How does a protein grip a surface that is partly oily and partly charged? This site on a plasmid stabilization protein from the Parcubacteria group set a helix rich in hydrophobic side chains beside a beta strand, with lysines and glutamates around them. The binder was a nanobody, numbered here sequentially along its chain. Every structure and binding effect described here was predicted by computer, and none was measured.

Target sequence: MKEKFYERLTLFIKDPHYSLLNNHALGGKWVGCRSINVTGDIRAVFEEIDSEHIEFVDIGSHSELYS

Starting nanobody: QVQLQESGGGLVQAGGSLRLSCAASGRGIILLVSGWFRQAPGTEREFVAAIVWEDEKTYYADSVKGRFTISIDKAKNTVYLQMNSLKPEDTAVYYCAAILIEADGKMHMYWGQGTQVTVSS

Structure prediction before any mutation:
């Protein structure tokens, strides 16, 4: 898990829209945020604060984030 | 807020070398991944190199492999890019970026403001 986590962060920094990450906009309670896949069922939800800063607002399983 | 400050850019002749530095300001930060990017006028920003802070695993764009080396100083929260055998095609604004945990316990990604590298023929 930790090694795969850093691999996904490395992919994110290299290319935030790399297909494996499934970077997509969210709706509902997460409107204004985006999501990427980290490992298995774990997602990282983030907000683009400005062109120079992204904040990750939550990390968790699909059911924990979207329920 | 954490700030990333690049330095070490300048004008250099082809075949020469430069070393870029990117220092992260802030108390109680934990750096996870750092990277260097570059952007020439009229182009999109391109990946150059990245490093994982925990194990120092490195990644390079094919265009710079063998010529550039990314490294870190954990005591100074600084990432470096040693650029050797520079070519005019390396001319660009170089940006550092980092993914880190701040004192608030949240993960953040920041970009620096950039430093100009100009390689003359």
């Amino acid at each position: 898990m930790k090694e795969k986590f850093y691999e996904r962060l490395t992919l994110f920094i290299k290319d935030p829209h790399y297909s494996l990450l499934n970077n997509h906009a969210l709706g509902g309670k997460w409107v204004g945020c985006r999501s990427i896949n980290v490992t298995g069922d774990i997602r990282a939800v983030f907000e683009e604060i400005d062109s120079e800063h992204i904040e990750f607002v939550d990390i968790g399983s699909h059911s924990e984030l979207y329920s | 807020q954490v700030q990333l400050q690049e330095s070490g850019g300048g004008l250099v002749q082809a075949g020469g070398s430069l070393r870029l530095s990117c220092a992260a300001s802030g108390r109680g930060i934990i750096l996870l991944v750092s990277g260097w990017f570059r952007q020439a006028p009229g182009t999109e920003r391109e990946f150059v190199a990245a490093i994982v802070w925990e194990d120092e695993k490195t990644y390079y764009a094919d265009s710079v492999k063998g010529r550039f080396t990314i490294s870190i100083d954990k005591a100074k929260n600084t990432v470096y890019l040693q650029m050797n055998s520079l070519k005019p095609e390396d001319t660009a604004v170089y940006y550092c970026a980092a993914i880190l945990i701040e004192a608030d316990g949240k993960m953040h990604m920041y970009w620096g403001q950039g430093t100009q590298v100009t390689v003359s023929s």

At the start, the nanobody's CDR1 and CDR2 loops lay against the target helix, around Tyr6, Leu9, Thr10 and Ile13. CDR3 reached both the helix and the stretch from Glu52 to Phe56, where it made backbone hydrogen bonds. Each variant carried swaps in the nanobody and was compared with the parent, the best design up to then.

## Two prolines

Swapping Val33 to Pro and Glu54 to Pro made computed binding go down. In CDR1, Val33 had packed on the target's Leu9 and Ile13, whereas proline touched Leu9 and Thr10. In CDR2, Pro54 gave up a salt bridge to the target's Lys2. Proline restricts the backbone, which may explain why contacts shifted elsewhere too: the binder's Leu32 left the target's Leu9, and Lys57 paired with its Glu7.

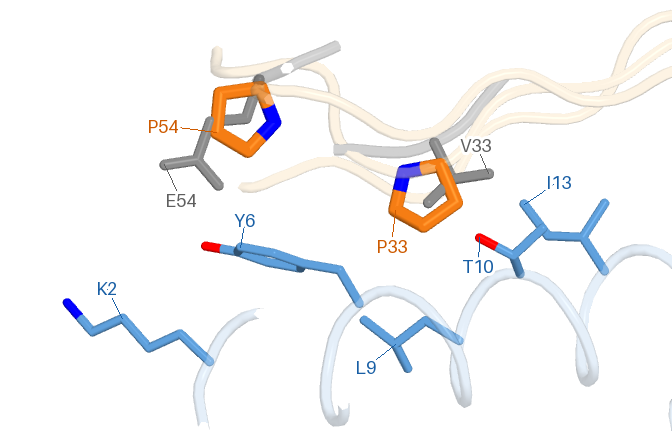
Val33 to Pro and Glu54 to Pro are shown near the target's Lys2, Tyr6, Leu9 and Ile13, with old side chains gray, new ones orange and target residues blue. The close-ups each come from a single predicted structure, whose polar contacts are dashed; a bond that most other predictions lack is treated as absent in the text.

## Aspartate and histidine

With Glu54 to Asp and Tyr110 to His, computed binding was about unchanged. The shorter acid lost the salt bridge to the target's Lys2 but still touched Tyr6. In CDR3, His110 packed on the target's His53 without tyrosine's hydrogen bond. Neither polar link seemed essential, and the parent stayed.

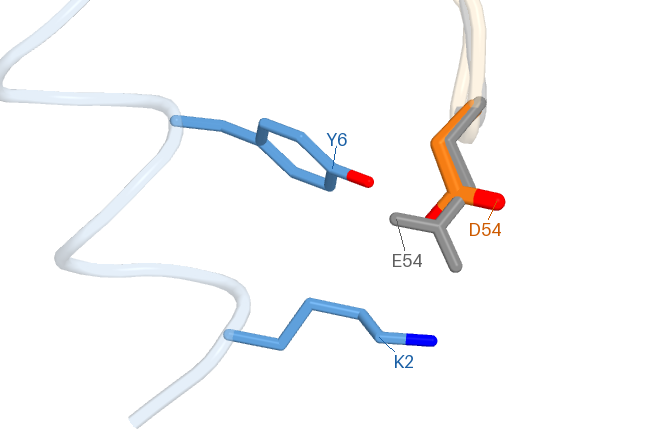
Glu54 to Asp is shown with the target's Lys2 and Tyr6.

## Positions 34 and 110

Ser34 to Ala, together with Tyr110 to His, left the nanobody about as likely to bind, by the model. Serine and alanine both merely grazed the target's Ile13, so the hydroxyl apparently contributed little. His110 again rested on the target's His53 without a hydrogen bond.

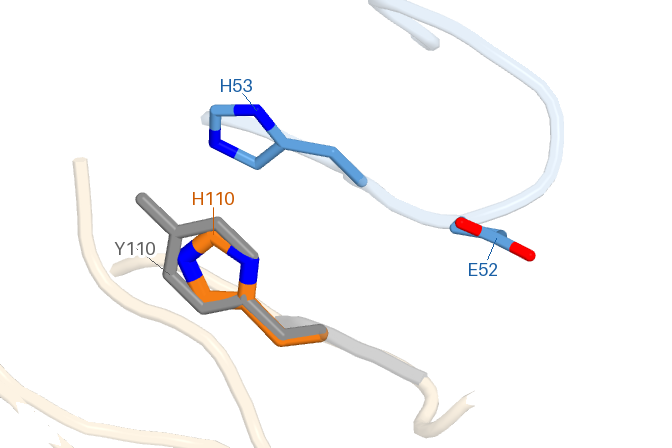
Tyr110 to His is shown with the target's Glu52 and His53.

## Positions 54 and 97

Pairing Glu54 to Asp with Ala97 to Phe was computed to be strongly unfavorable. The model could not place this variant reliably, so there were no new contacts to read. Asp54 had been tolerated earlier, which cast suspicion on the phenylalanine. A rigid ring may not have fitted where CDR3's little Ala97 had met the target's Ile13.

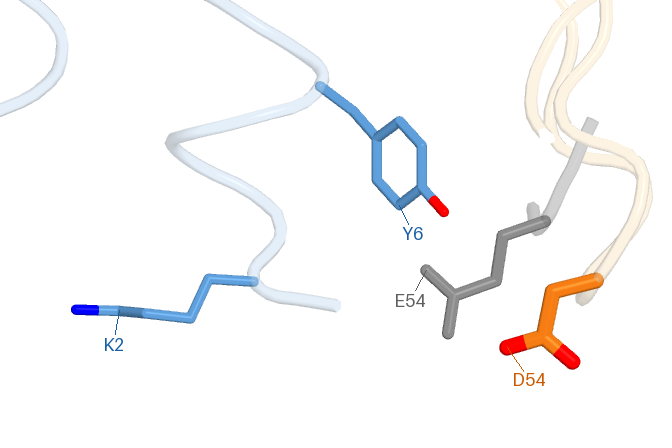
Glu54 to Asp is shown beside the target's Lys2 and Tyr6.

## Across CDR1 and CDR2

Leu32 to Met, Ser34 to Asn, Gly35 to Val and Val52 to Tyr were together predicted to destabilize the complex. Tyr52 gained packing on the target's Glu3 and a hydrogen bond to the backbone of Glu7, while Val35 reached Thr10. However, Met32 missed the target's Leu9, and the binder's Val33 left both Leu9 and Ile13. The new contacts probably could not repay that lost hydrophobic cover.

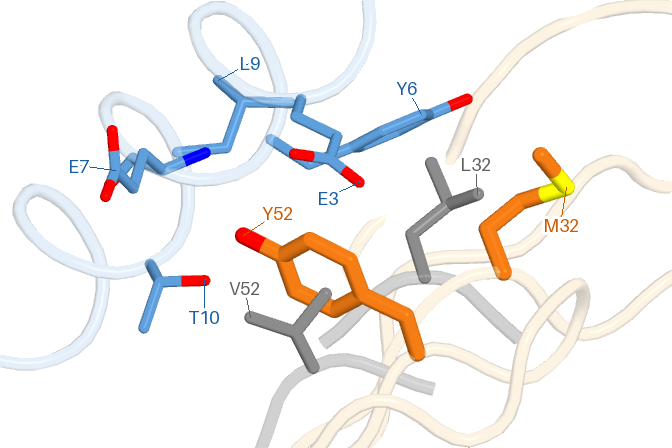
Val52 to Tyr and Leu32 to Met are shown with the target's Glu3, Tyr6, Glu7 and Leu9.

## All three loops

The next variant combined Ser34 to Asp, Glu54 to Asp, Ile99 to Leu and Tyr110 to Gly, and computed binding fell sharply. Gly110 had no side chain to hold the target's His53. Leu99 traded the target's Ile13 for Phe56, and the binder's Leu32 and Val33 both slipped off Leu9. Asp54 kept the bridge to the target's Lys2, evidently too little to offset the lost packing.

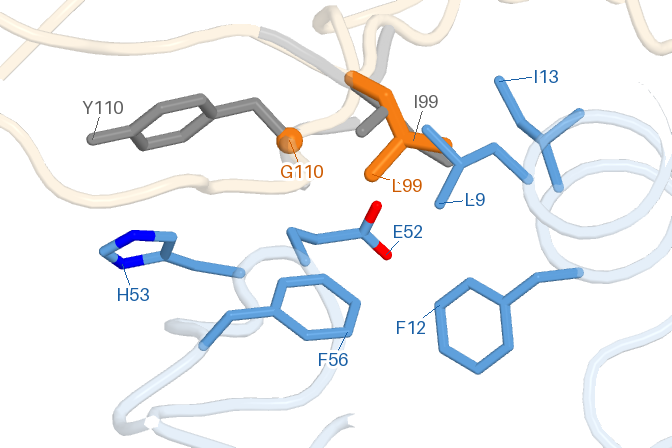
Ile99 to Leu and Tyr110 to Gly are shown with the target's Leu9, Ile13, His53 and Phe56.

## Positions 32, 54, 106 and 110

Leu32 to Ile, Glu54 to Asp, Lys106 to Glu and Tyr110 to Asn made the nanobody much less likely to bind, by the model. Lys106 in CDR3 had formed a salt bridge with the target's Glu55, and the swap put two negative charges together. Ile32 also lost the target's Leu9, and Asn110 only brushed His53. Any of these could have contributed.

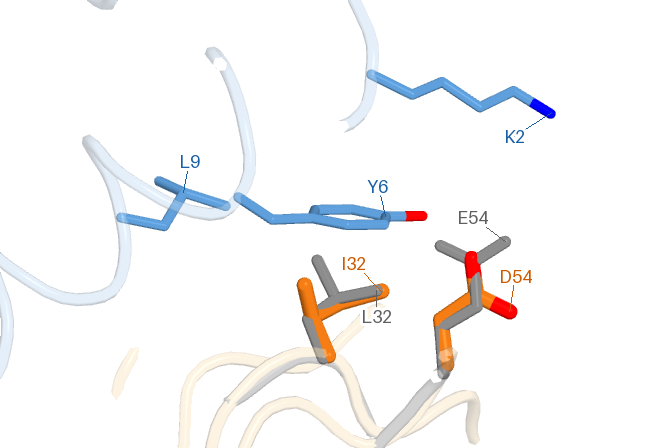
Glu54 to Asp and Leu32 to Ile are shown with the target's Lys2, Tyr6 and Leu9.

## Positions 33, 34, 50 and 110

Computed binding went down with Val33 to Ser, Ser34 to Pro, Ala50 to Val and Tyr110 to Trp. Val50 gained packing on the target's Thr10 and Ile13, and Trp110 still covered His53. But small, polar Ser33 lost valine's hold on the target's Leu9 and Ile13, and the binder's Leu32 came off Leu9 as well, a plausible source of the decline.

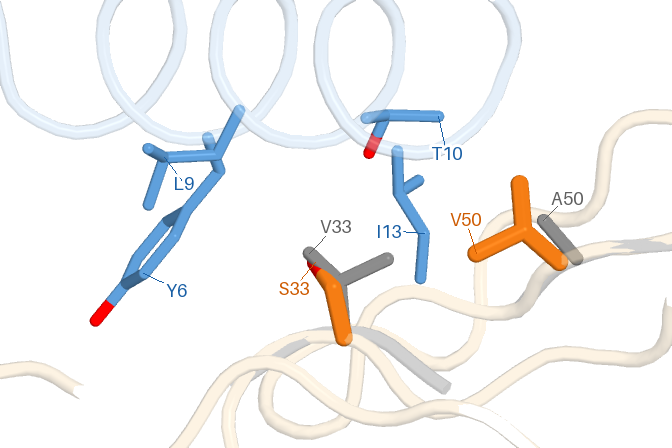
Val33 to Ser and Ala50 to Val are shown with the target's Tyr6, Leu9, Thr10 and Ile13.

## Tryptophan and glutamate

Leu32 to Trp with Met109 to Glu was predicted to destabilize the complex severely. No trustworthy arrangement of the two proteins emerged. In the parent, CDR3's Met109 had nestled among the target's Phe12, Ile13 and Ile54, where burying a charge would be expected to cost dearly. The bulky tryptophan might also have crowded the target's Tyr6 and Leu9.

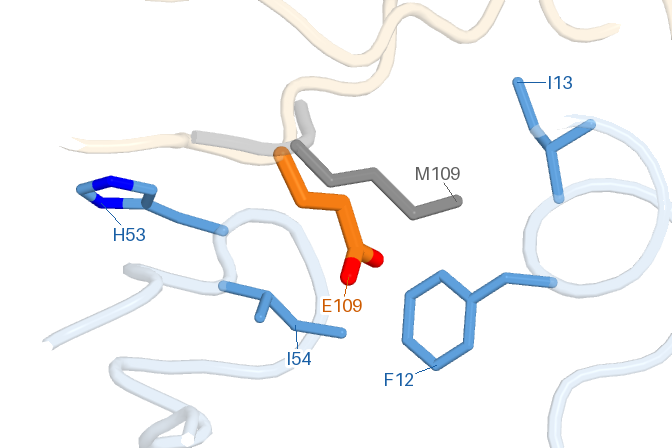
Met109 to Glu is shown on the parent's pose, with the target's Phe12, Ile13 and Ile54.

## CDR2 and position 110

Val52 to Ile, Glu54 to Ile, Tyr59 to Leu and Tyr110 to Arg made computed binding go up. Both isoleucines packed on the target's Tyr6, presumably suiting its aromatic ring, although the bridge to Lys2 was gone. Arg110 preserved both the packing and the hydrogen bond to the target's His53, while Leu59 had less contact with Thr10 than tyrosine had. The contacts did not single out a cause. This variant became the parent, with all four swaps.

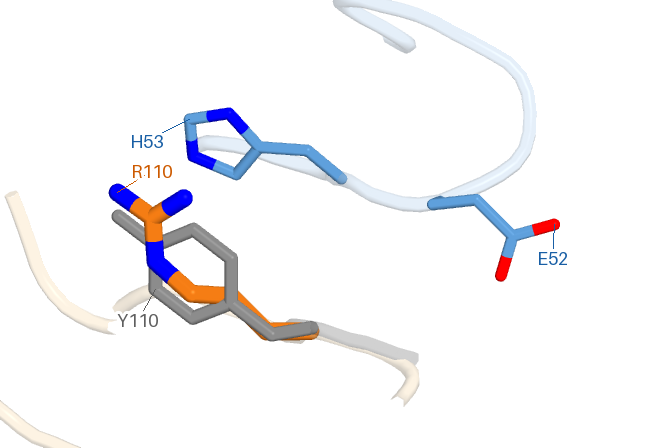
Tyr110 to Arg is shown with the target's Glu52 and His53.

## Positions 54 and 107

Changing Ile54 to Ser and Met107 to Pro was computed to be unfavorable. Ser54 hardly reached the target's Tyr6. In CDR3, Pro107 retained a backbone hydrogen bond and packing with the target's Phe56, but lost methionine's reach to Phe5 and Leu9. The backbone link apparently could not stand in for hydrophobic side chains.

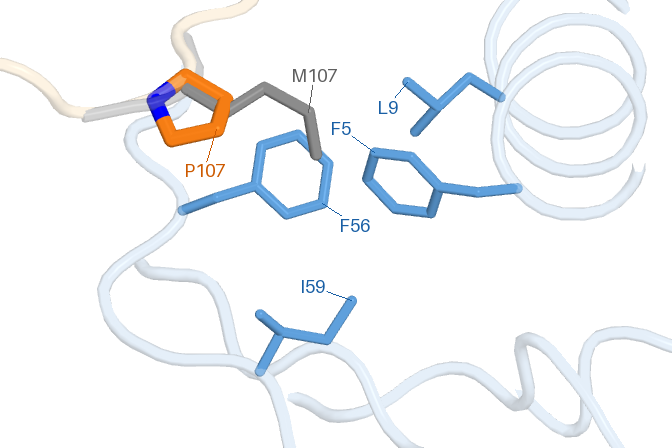
Met107 to Pro is shown with the target's Phe5, Leu9 and Phe56.

## Positions 50 and 99

Ala50 to Phe and Ile99 to Met had no clear effect on computed binding. Phe50 spread over the target's Thr10, Ile13 and Lys14, and Met99 added Phe56 to its contacts with Leu9 and Ile13. Meanwhile, the binder's Leu32 lost the target's Tyr6 and Leu9. Gains and losses seemed to cancel, and neither swap was kept.

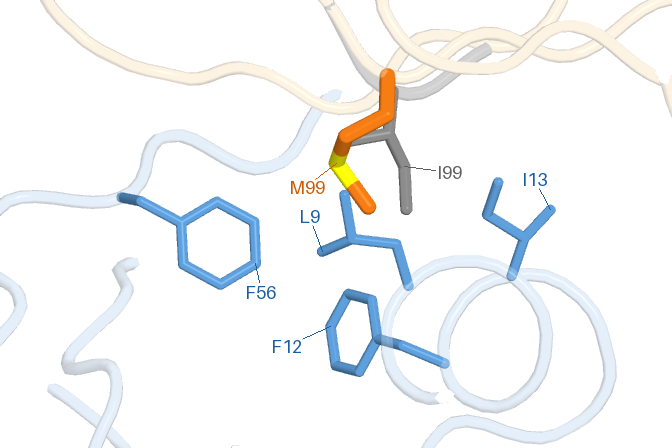
Ile99 to Met is shown with the target's Leu9, Ile13 and Phe56.

## Positions 32 and 107

With Leu32 to Val and Met107 to Glu, the nanobody was less likely to bind, by the model. Glu107 gained a salt bridge to the target's Lys2 and a hydrogen bond to Tyr6. Yet neither new residue packed on the target's Leu9, and the binder's Ile52 and Ile54 left Tyr6. The polar gains probably came at too high a price in packing.

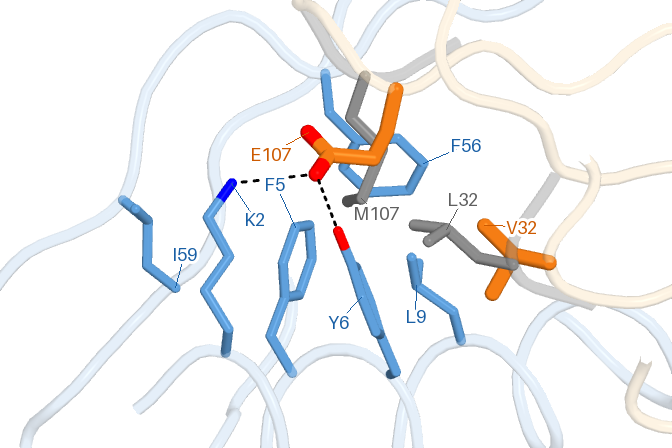
Met107 to Glu and Leu32 to Val are shown with the target's Lys2, Phe5, Tyr6 and Leu9.

## Positions 59 and 97

Leu59 to Glu and Ala97 to Arg were predicted to stabilize the complex. Leu59 had only skimmed the target's Lys14, whereas glutamate packed against it and formed a salt bridge. Arg97 kept alanine's contact with the target's Ile13 and added a hydrogen bond to its backbone. Unlike phenylalanine, a flexible arginine could perhaps thread its way out to a polar partner. Both swaps passed into the new parent, their separate contributions unknown.

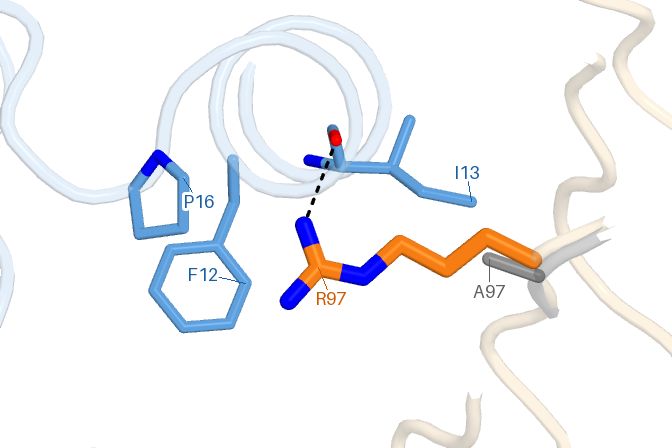
Ala97 to Arg is shown with the target's Phe12, Ile13 and Pro16.

## Positions 32 and 104

After Leu32 to Phe and Asp104 to Glu, computed binding dropped steeply. Phe32 kept the target's Tyr6 and Leu9 and added Phe5, while Glu104 in CDR3 no longer sat near the like-charged Glu55 of the target. The binder's Met107 lost the target's Leu9, perhaps crowded by the ring, but the contacts did not explain so large a fall.

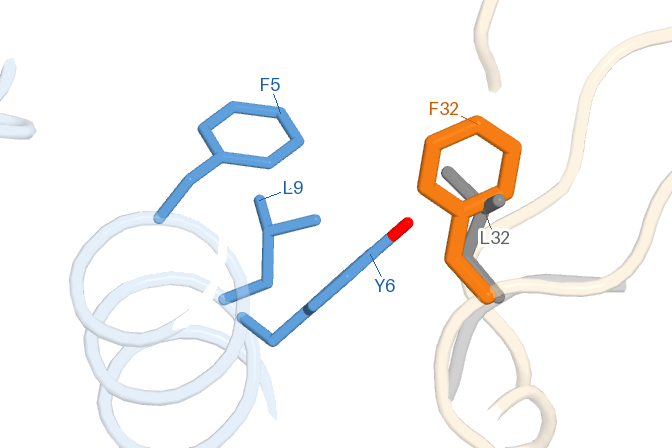
Leu32 to Phe is shown with the target's Phe5, Tyr6 and Leu9.

## Positions 32, 34, 54 and 108

The combination of Leu32 to Val, Ser34 to Asn, Ile54 to Pro and His108 to Tyr was computed to be highly unfavorable. His108 in CDR3 had packed on and hydrogen-bonded to the target's His53. Tyrosine lost both interactions, lying against the target's Ile49 and Glu55 instead. Val32 again fell short of the target's Leu9, so the grip probably loosened on both strand and helix.

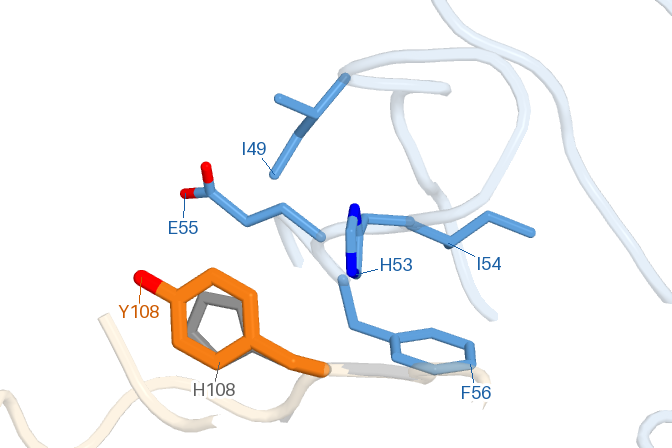
His108 to Tyr is shown with the target's Ile49, His53 and Glu55.

## Positions 54, 59, 97 and 110

Ile54 to Asn, Glu59 to Arg, Arg97 to Lys and Arg110 to Lys sent computed binding down. Asn54 and Lys97 preserved their predecessors' contacts, while Lys110 lost the hydrogen bond to the target's His53. The likeliest cause was Arg59, which replaced the salt bridge to the target's Lys14 with two neighboring positive charges.

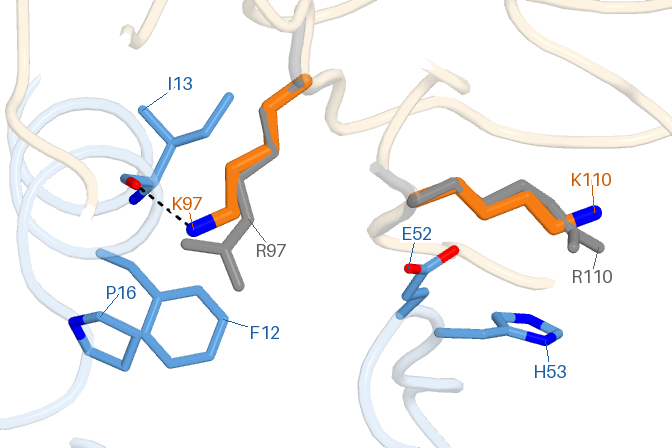
Arg97 to Lys and Arg110 to Lys are shown with the target's Ile13, Pro16 and His53.

## The resulting design

The best design carried five changes from the start: Val52 to Ile, Glu54 to Ile, Tyr59 to Glu, Ala97 to Arg and Tyr110 to Arg. It was predicted to bind better than the starting nanobody, with moderate confidence in the modelled interface.

Final nanobody: QVQLQESGGGLVQAGGSLRLSCAASGRGIILLVSGWFRQAPGTEREFVAAIIWIDEKTEYADSVKGRFTISIDKAKNTVYLQMNSLKPEDTAVYYCRAILIEADGKMHMRWGQGTQVTVSS

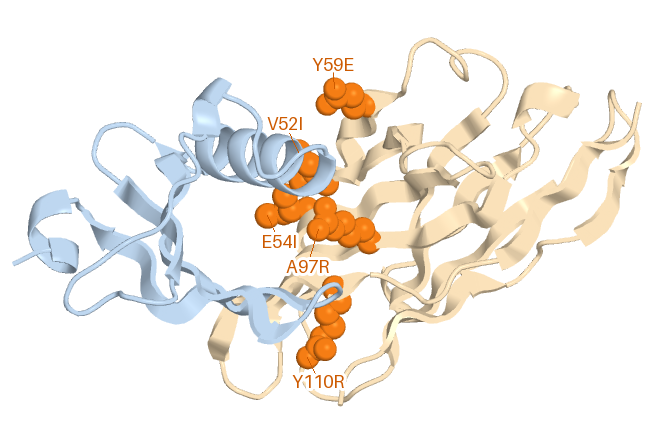
The final complex is shown with the target pale blue, the binder pale orange and the side chains that differ from the start as orange spheres.

## What the target wanted

The predictions favored a hydrophobic core over the target's Phe5, Tyr6, Leu9, Phe12 and Ile13. The binder supplied it through Leu32, Val33, Ile99, Met107 and Met109, with isoleucines at 52 and 54 beside the target's Tyr6. Backbone hydrogen bonds from binder positions 107, 109 and 111 ran along the target's strand.

Around that core, the model favored matched polar partners: the binder's Glu59 for the target's Lys14, Lys106 for Glu55, Arg97 for the backbone of Ile13, and His108 and Arg110 for His53. A salt bridge to the target's Lys2 appeared dispensable.

Because swaps came in groups, the cautions remained inferences. The predictions argued against uncovering the target's Leu9 without compensating packing, placing acids at binder positions 107 or 109, putting large rings at 32 or 97, cutting 110 down to a small residue, and reversing the charge at 59 or 106.